Researcher: The target is the rRNA 2'-O-methyltransferase fibrillarin from Thermogymnomonas acidicola: MPVYGETFRRSGSRLMREWVARRSKLATAILKGFRGLPAGLGEMLYLGASTGTTVSHLSDIYPRSRIFAVEVALEPFSRLLRLAERRSNIYPVLDDASFPERYSFFLEAPDLIYQDISQRNQVQIFMWNADHFDSVREAIFILKATSINSREKPQRVLERAITEFEGSGWKVLNVIDLSPNARNNYLMHLRR

The starting minibinder is: KRLLFYLINDDDFDAADFILYQYLLDEIFAEYDDDDDDDDEEFDKIVEEADKKFKKIKKKRKKK

A model of the two together, with the target as the first chain:
Amino acid sequence: MPVYGETFRRSGSRLMREWVARRSKLATAILKGFRGLPAGLGEMLYLGASTGTTVSHLSDIYPRSRIFAVEVALEPFSRLLRLAERRSNIYPVLDDASFPERYSFFLEAPDLIYQDISQRNQVQIFMWNADHFDSVREAIFILKATSINSREKPQRVLERAITEFEGSGWKVLNVIDLSPNARNNYLMHLRR
Amino acid sequence: KRLLFYLINDDDFDAADFILYQYLLDEIFAEYDDDDDDDDEEFDKIVEEADKKFKKIKKKRKKK
């Protein structure tokens, strides 16, 4: 059953699910060469899940992992909740990612933070979560440069974000420009 | 240029398998002229070729 109108395609005995790049920044990055998804993990903390489009694909890829999908907005959360009712490895959390202490007791020891949040202080929100969950050694961070500063060139915003991450003990392993599907957005692969 | 698809009707298909499968698809797509990626016949050939390579690699890994 489609989640957001994506195509299912049969080829012989195989059933293949489309991952639509225009609907998922992670899909865009994978088509642009991103191969940093870990081969296995126990728990994922997904910040900014919205309606669960990308989460639904991660749920397929990590069938034995727990995905804690945090979303603050009630409208998209209602769709995320319906998705989670059909997918037992998705744990929807209606809360503000700025306050990890409010949802941390749901998790045991997350391995990865995936973040896609539009707020101006998105780097600081990441740092608060990373500080709270010291088990996290890898992250996939969607930098939304215009949301941080619309008056600067996106490249300058990116350079400052790299400096902030590396100054805080995070290594920037890869940066993928998500244009044209997501202009002024970058996928950043982080490790500590 | 290629579309992103992955196998969903195999309970043993995990993240490592996904990653390997995408590498194989990249390799195969690079050999084709992708002006008409939406051609069902070409898609079936690409998936069949990727599947053969994938199964061969998985067999080798299980024998070890």

Modeller: All structures and binding outcomes here are computed predictions, not measurements.

Researcher: How does Leu3Lys rank against the starting design?

Modeller: Above it in predicted binding, so it becomes the working design. In the binder's opening loop, Leu3 only grazes target Leu31. Lysine keeps that touch and also brushes target Glu18. Attraction between opposite charges may help, though such light contact leaves the explanation uncertain.

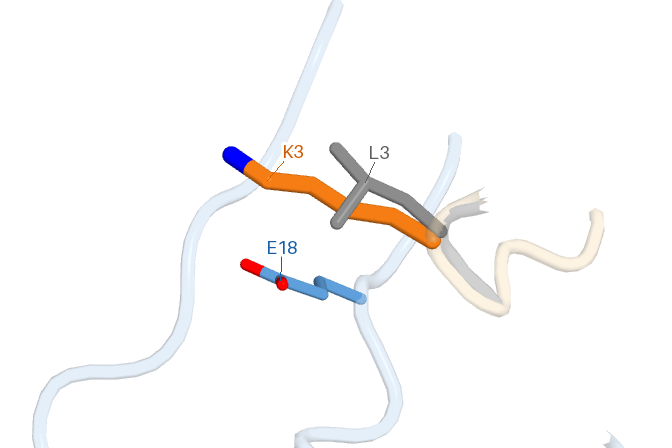
Leu3Lys beside target Glu18, with the old side chain gray, the new one orange and the target's residues blue. These views use one predicted model apiece and draw its polar contacts as dashes; some don't hold up in repeat predictions, and the text doesn't count them.

Researcher: Could Asp14Asn/Asp44Glu boost binding?

Modeller: No, predicted binding stays about level, and the working design stands. Binder loop residue 14 loses a faint contact with target Arg64. In the second helix, residue 44 trades its salt bridge to target Arg9 for glancing contacts with Arg10 and Ser11. Binder Ala16 gains packing against target Ala39, which may offset those losses.

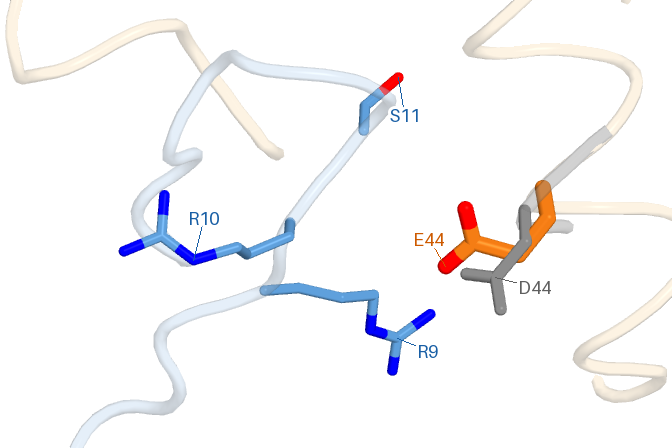
Asp44Glu with target Arg9, Arg10 and Ser11.

Researcher: Does Phe5Val/Asn9Asp weaken or strengthen binding?

Modeller: It strengthens modelled binding, and both mutations are kept. On the binder's strand, Val5 retains target Met16 and Glu18 but lets go of Arg17. In the following loop, Asp9 keeps the hydrogen bond to target Leu15's backbone and loses the one to Ser13. Its negative charge may suit nearby target Arg14, but neither mutation can be credited alone.

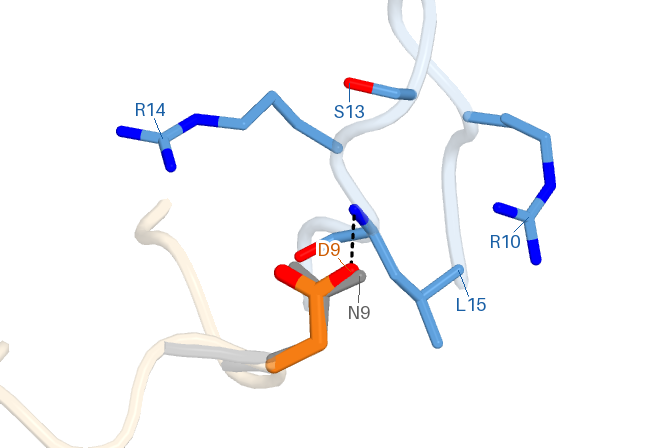
Asn9Asp with target Arg10, Ser13, Arg14 and Leu15.

Researcher: Where does Tyr6Asp rank against the working design?

Modeller: Far below it in predicted binding, so it is dropped. The binder's Tyr6 hydrogen-bonds to target Arg17, His57 and Asp60 and lies against Trp19. Aspartate keeps the backbone pairing with Arg17 and a bond to His57, but loses most of the packing. It also puts a negative charge beside target Asp60, probably adding repulsion.

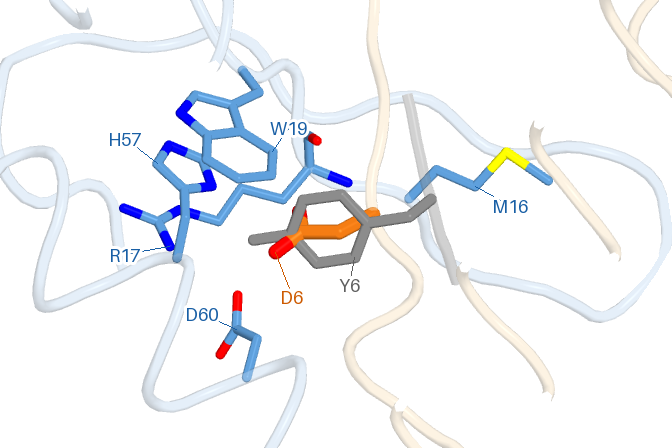
Tyr6Asp with target Arg17, Trp19, His57 and Asp60.

Researcher: Could Tyr6Trp/Ile8Leu improve affinity?

Modeller: No, predicted affinity falls sharply, and neither is kept. Binder Trp6 holds the backbone pairing but rests on target Ile61, giving up tyrosine's other hydrogen bonds. In the loop, Leu8 exchanges packing on target Leu15 and Met16 for Asp60. The larger ring may not fit tyrosine's site, although either mutation could contribute.

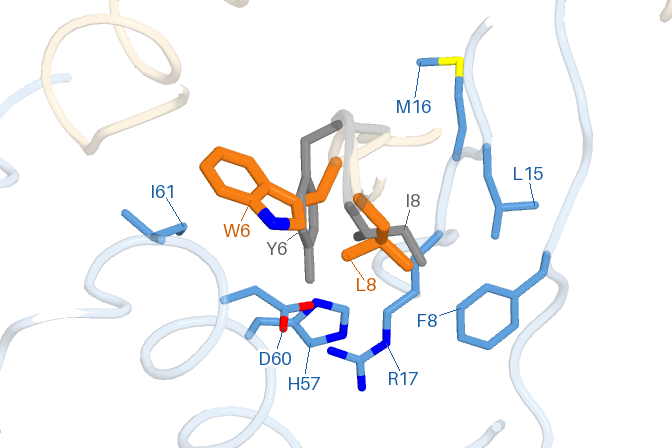
Tyr6Trp/Ile8Leu with target Phe8, Leu15, Arg17, His57, Asp60 and Ile61.

Researcher: Is binding weaker or stronger with Phe18Met?

Modeller: Weaker, by the prediction, so phenylalanine stays. From the binder's first helix, Phe18 covers a hydrophobic patch formed by target Trp19, Ile30 and Ile61. Methionine misses Ile30, and binder Val5 and Tyr21 lose contact with target Met16. A flexible chain seems to fill this patch less well than a broad ring.

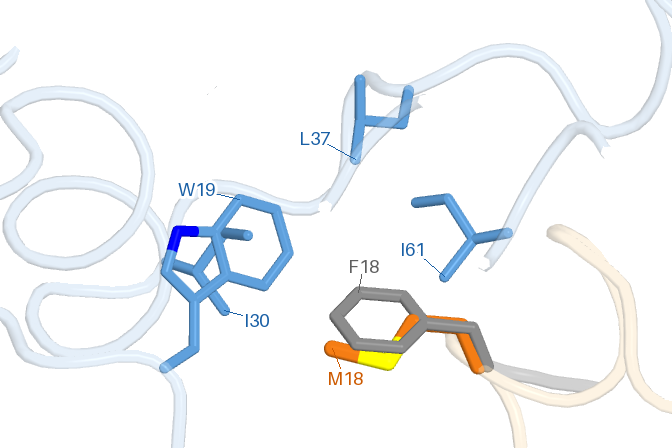
Phe18Met with target Trp19, Ile30, Leu37 and Ile61.

Researcher: How does Leu7Pro compare with the working design?

Modeller: It ranks higher in predicted binding and is carried forward. Both residues sit against target Arg14 and Met16, so their contacts don't explain the gain. Proline restricts the backbone and may hold the binder's strand in a suitable shape. Elsewhere, binder Lys55 gains a hydrogen bond to target Ser13, and binder Lys3 no longer sits near the like-charged target Arg9.

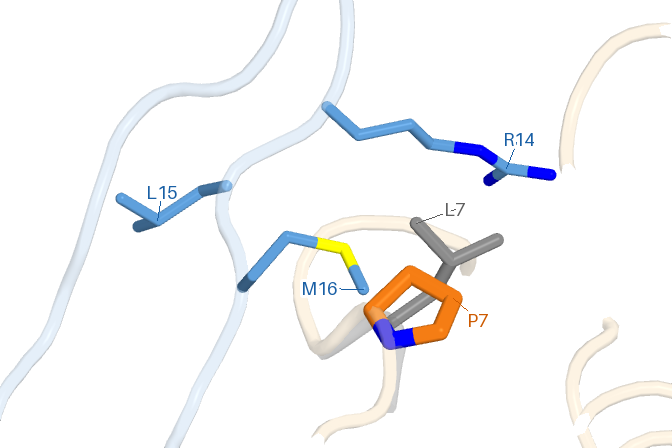
Leu7Pro with target Arg14, Leu15 and Met16.

Researcher: Might Asp14Glu tighten binding?

Modeller: No, binding is expected to stay about the same, so Asp14 remains. Either acid in this binder loop forms a salt bridge with target Arg64. The longer glutamate also reaches target Pro63, with no evident benefit.

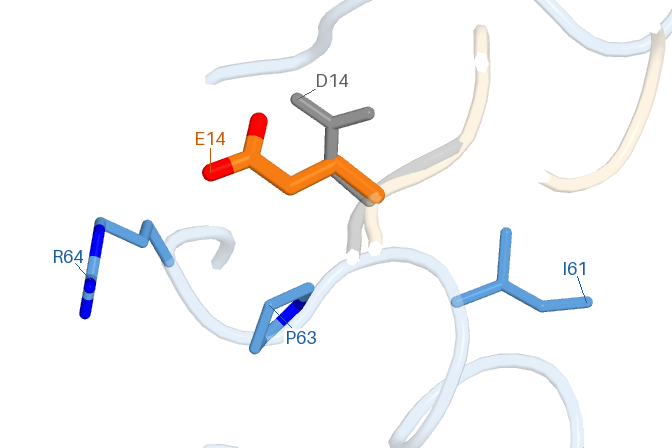
Asp14Glu with target Ile61, Pro63 and Arg64.

Researcher: Does Asp9Glu strengthen or weaken binding?

Modeller: Neither; computed binding is steady, and Asp9 stays. In the working design, it forms a salt bridge with target Arg10, contacts Arg14 and Leu15, and hydrogen-bonds to Leu15's backbone. Glutamate retains only the Leu15 packing. The other interactions may be dispensable, or offset by binder Tyr23 meeting target Arg35.

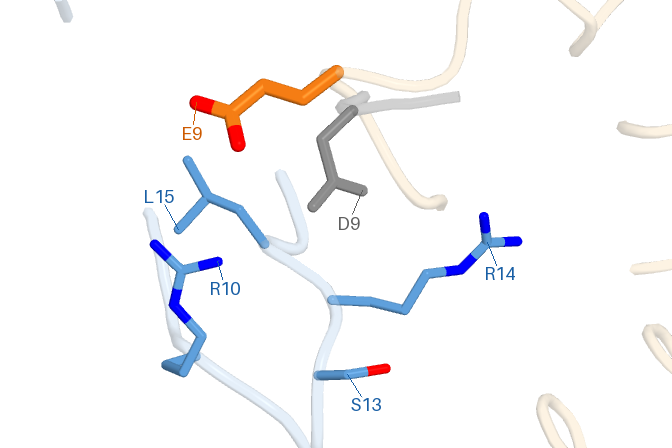
Asp9Glu with target Arg10, Ser13, Arg14 and Leu15.

Researcher: Where does Glu48Ala stand against the working design?

Modeller: About level in predicted binding, and it is not adopted. Glu48, on the binder's second helix, only skims target Ser11 and Gly12, and alanine makes no lasting contact. There was apparently little to lose.

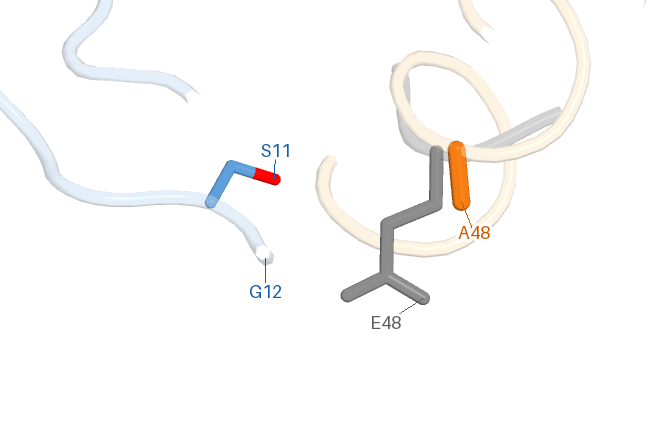
Glu48Ala with target Ser11 and Gly12.

Researcher: Could Phe18Asn/Asp37Glu raise affinity?

Modeller: No, modelled affinity drops, so both are discarded. Binder Asn18 hydrogen-bonds to the backbone of target Asp60 and Ile61 but loses the ring's contacts with Trp19, Ile30 and Leu37. Binder loop residue 37 goes from no stable contact to grazing target Arg9. Lost hydrophobic packing is the likelier cause, in line with Phe18Met, though this pair doesn't isolate it.

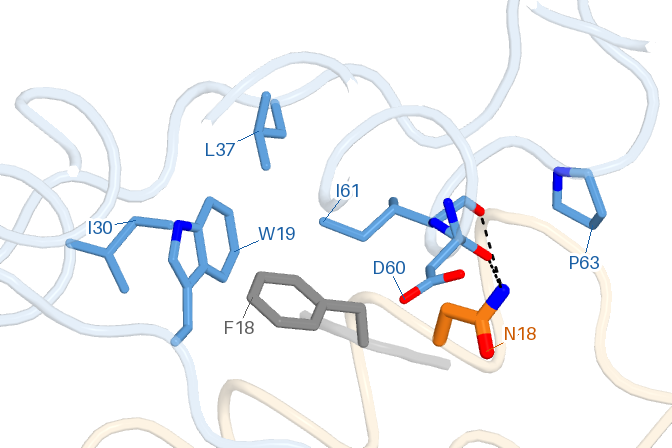
Phe18Asn with target Trp19, Ile30, Leu37, Asp60 and Ile61.

Researcher: Does Tyr6Phe loosen or tighten binding?

Modeller: It loosens predicted binding, so the binder keeps Tyr6. Phenylalanine preserves the backbone pairing with target Arg17 and packs against Trp19, Asp60 and Ile61. Without the hydroxyl, however, the side-chain hydrogen bonds to Arg17, His57 and Asp60 disappear. This suggests that the site favors a polar tip as well as a ring.

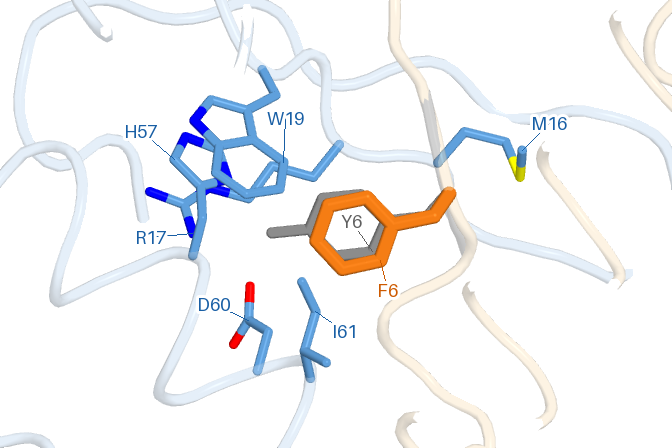
Tyr6Phe with target Arg17, Trp19, His57, Asp60 and Ile61.

Researcher: How should Val5Ile be ranked?

Modeller: Roughly level with the working design in computed binding, so Val5 stays. Both side chains touch target Met16, while isoleucine swaps target Glu18 for Arg9. This strand position seems to accept either branched hydrophobic residue.

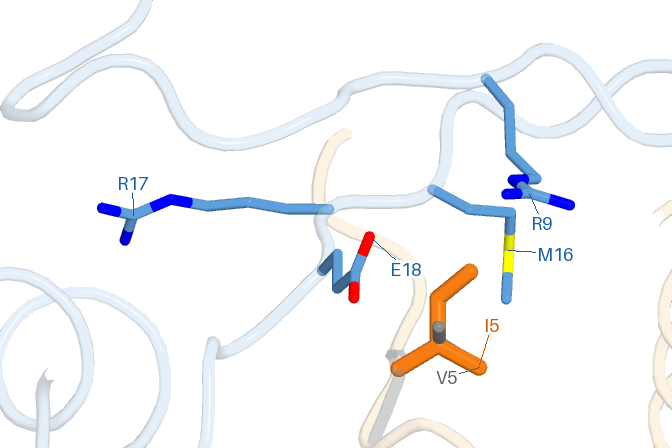
Val5Ile with target Arg9, Met16, Arg17 and Glu18.

Researcher: Could Asp9Pro enhance binding?

Modeller: No, it is predicted to reduce binding and is set aside. Proline leaves target Arg10, Arg14 and Leu15 for Asp60. Its neighbours change too: binder Ile8 loses target Arg17, and binder Asp10 loses its salt bridge to target Arg14. Since glutamate shed several contacts here without clear cost, proline probably hurts by reshaping the loop.

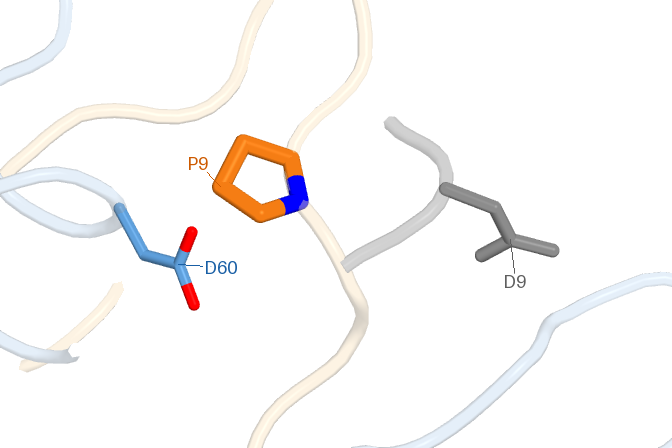
Asp9Pro near target Asp60, with the old binder laid onto the new pose.

Researcher: Does Ile8Leu/Phe18Lys weaken or strengthen binding?

Modeller: It greatly weakens predicted binding, and neither is kept. Binder Leu8 trades target Arg17 for Asp60. Binder Lys18 hydrogen-bonds to target Asp60's backbone but abandons Trp19, Ile30 and Leu37. A charged residue plausibly suits that hydrophobic patch poorly. Still, Ile8Leu appears in two sharply worse designs and never alone, so its share is unknown.

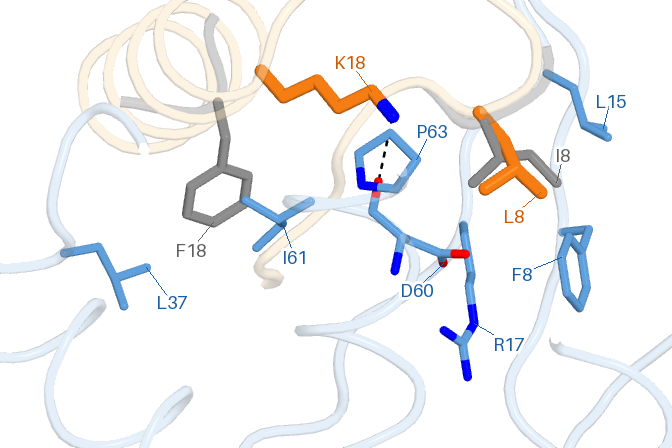
Ile8Leu/Phe18Lys with target Phe8, Leu15, Arg17, Leu37, Asp60 and Ile61.

Researcher: Which design is best overall?

Modeller: The one carrying Leu3Lys/Phe5Val/Leu7Pro/Asn9Asp, with a confidently modelled interface and far better predicted binding than the start: KRKLVYPIDDDDFDAADFILYQYLLDEIFAEYDDDDDDDDEEFDKIVEEADKKFKKIKKKRKKK

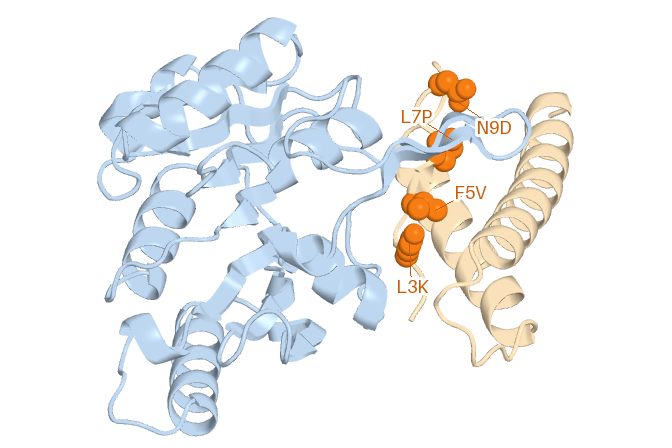
The final complex, with the target pale blue, the binder pale orange and side chains that differ from the start as orange spheres.

Researcher: What does this target want from a binder?

Modeller: The predictions favor an extended segment whose backbone pairs with the target's, joining binder Leu4, Tyr6 and Ile8 to target Trp19, Arg17 and Leu15. Two binder side chains stand out: tyrosine at 6, for its ring and its hydrogen bonds to target Arg17, His57 and Asp60, and phenylalanine at 18, covering target Trp19, Ile30, Leu37 and Ile61.

Around them, the binder fares best with lysine at 3, proline at 7, and valine at 5 together with aspartate at 9. Isoleucine at 5 or glutamate at 9 does about as well. Binder acids also pair with the target's many arginines, though the mutations tried at 14 and 44 make little predicted difference.

The predictions argue against removing the hydroxyl at binder position 6 or putting an acid there, replacing the ring at 18 with a flexible or polar side chain, and placing proline at 9. Tryptophan at 6 and leucine at 8 also deserve caution, though they, like the polar residues at 18, appear only in paired mutations.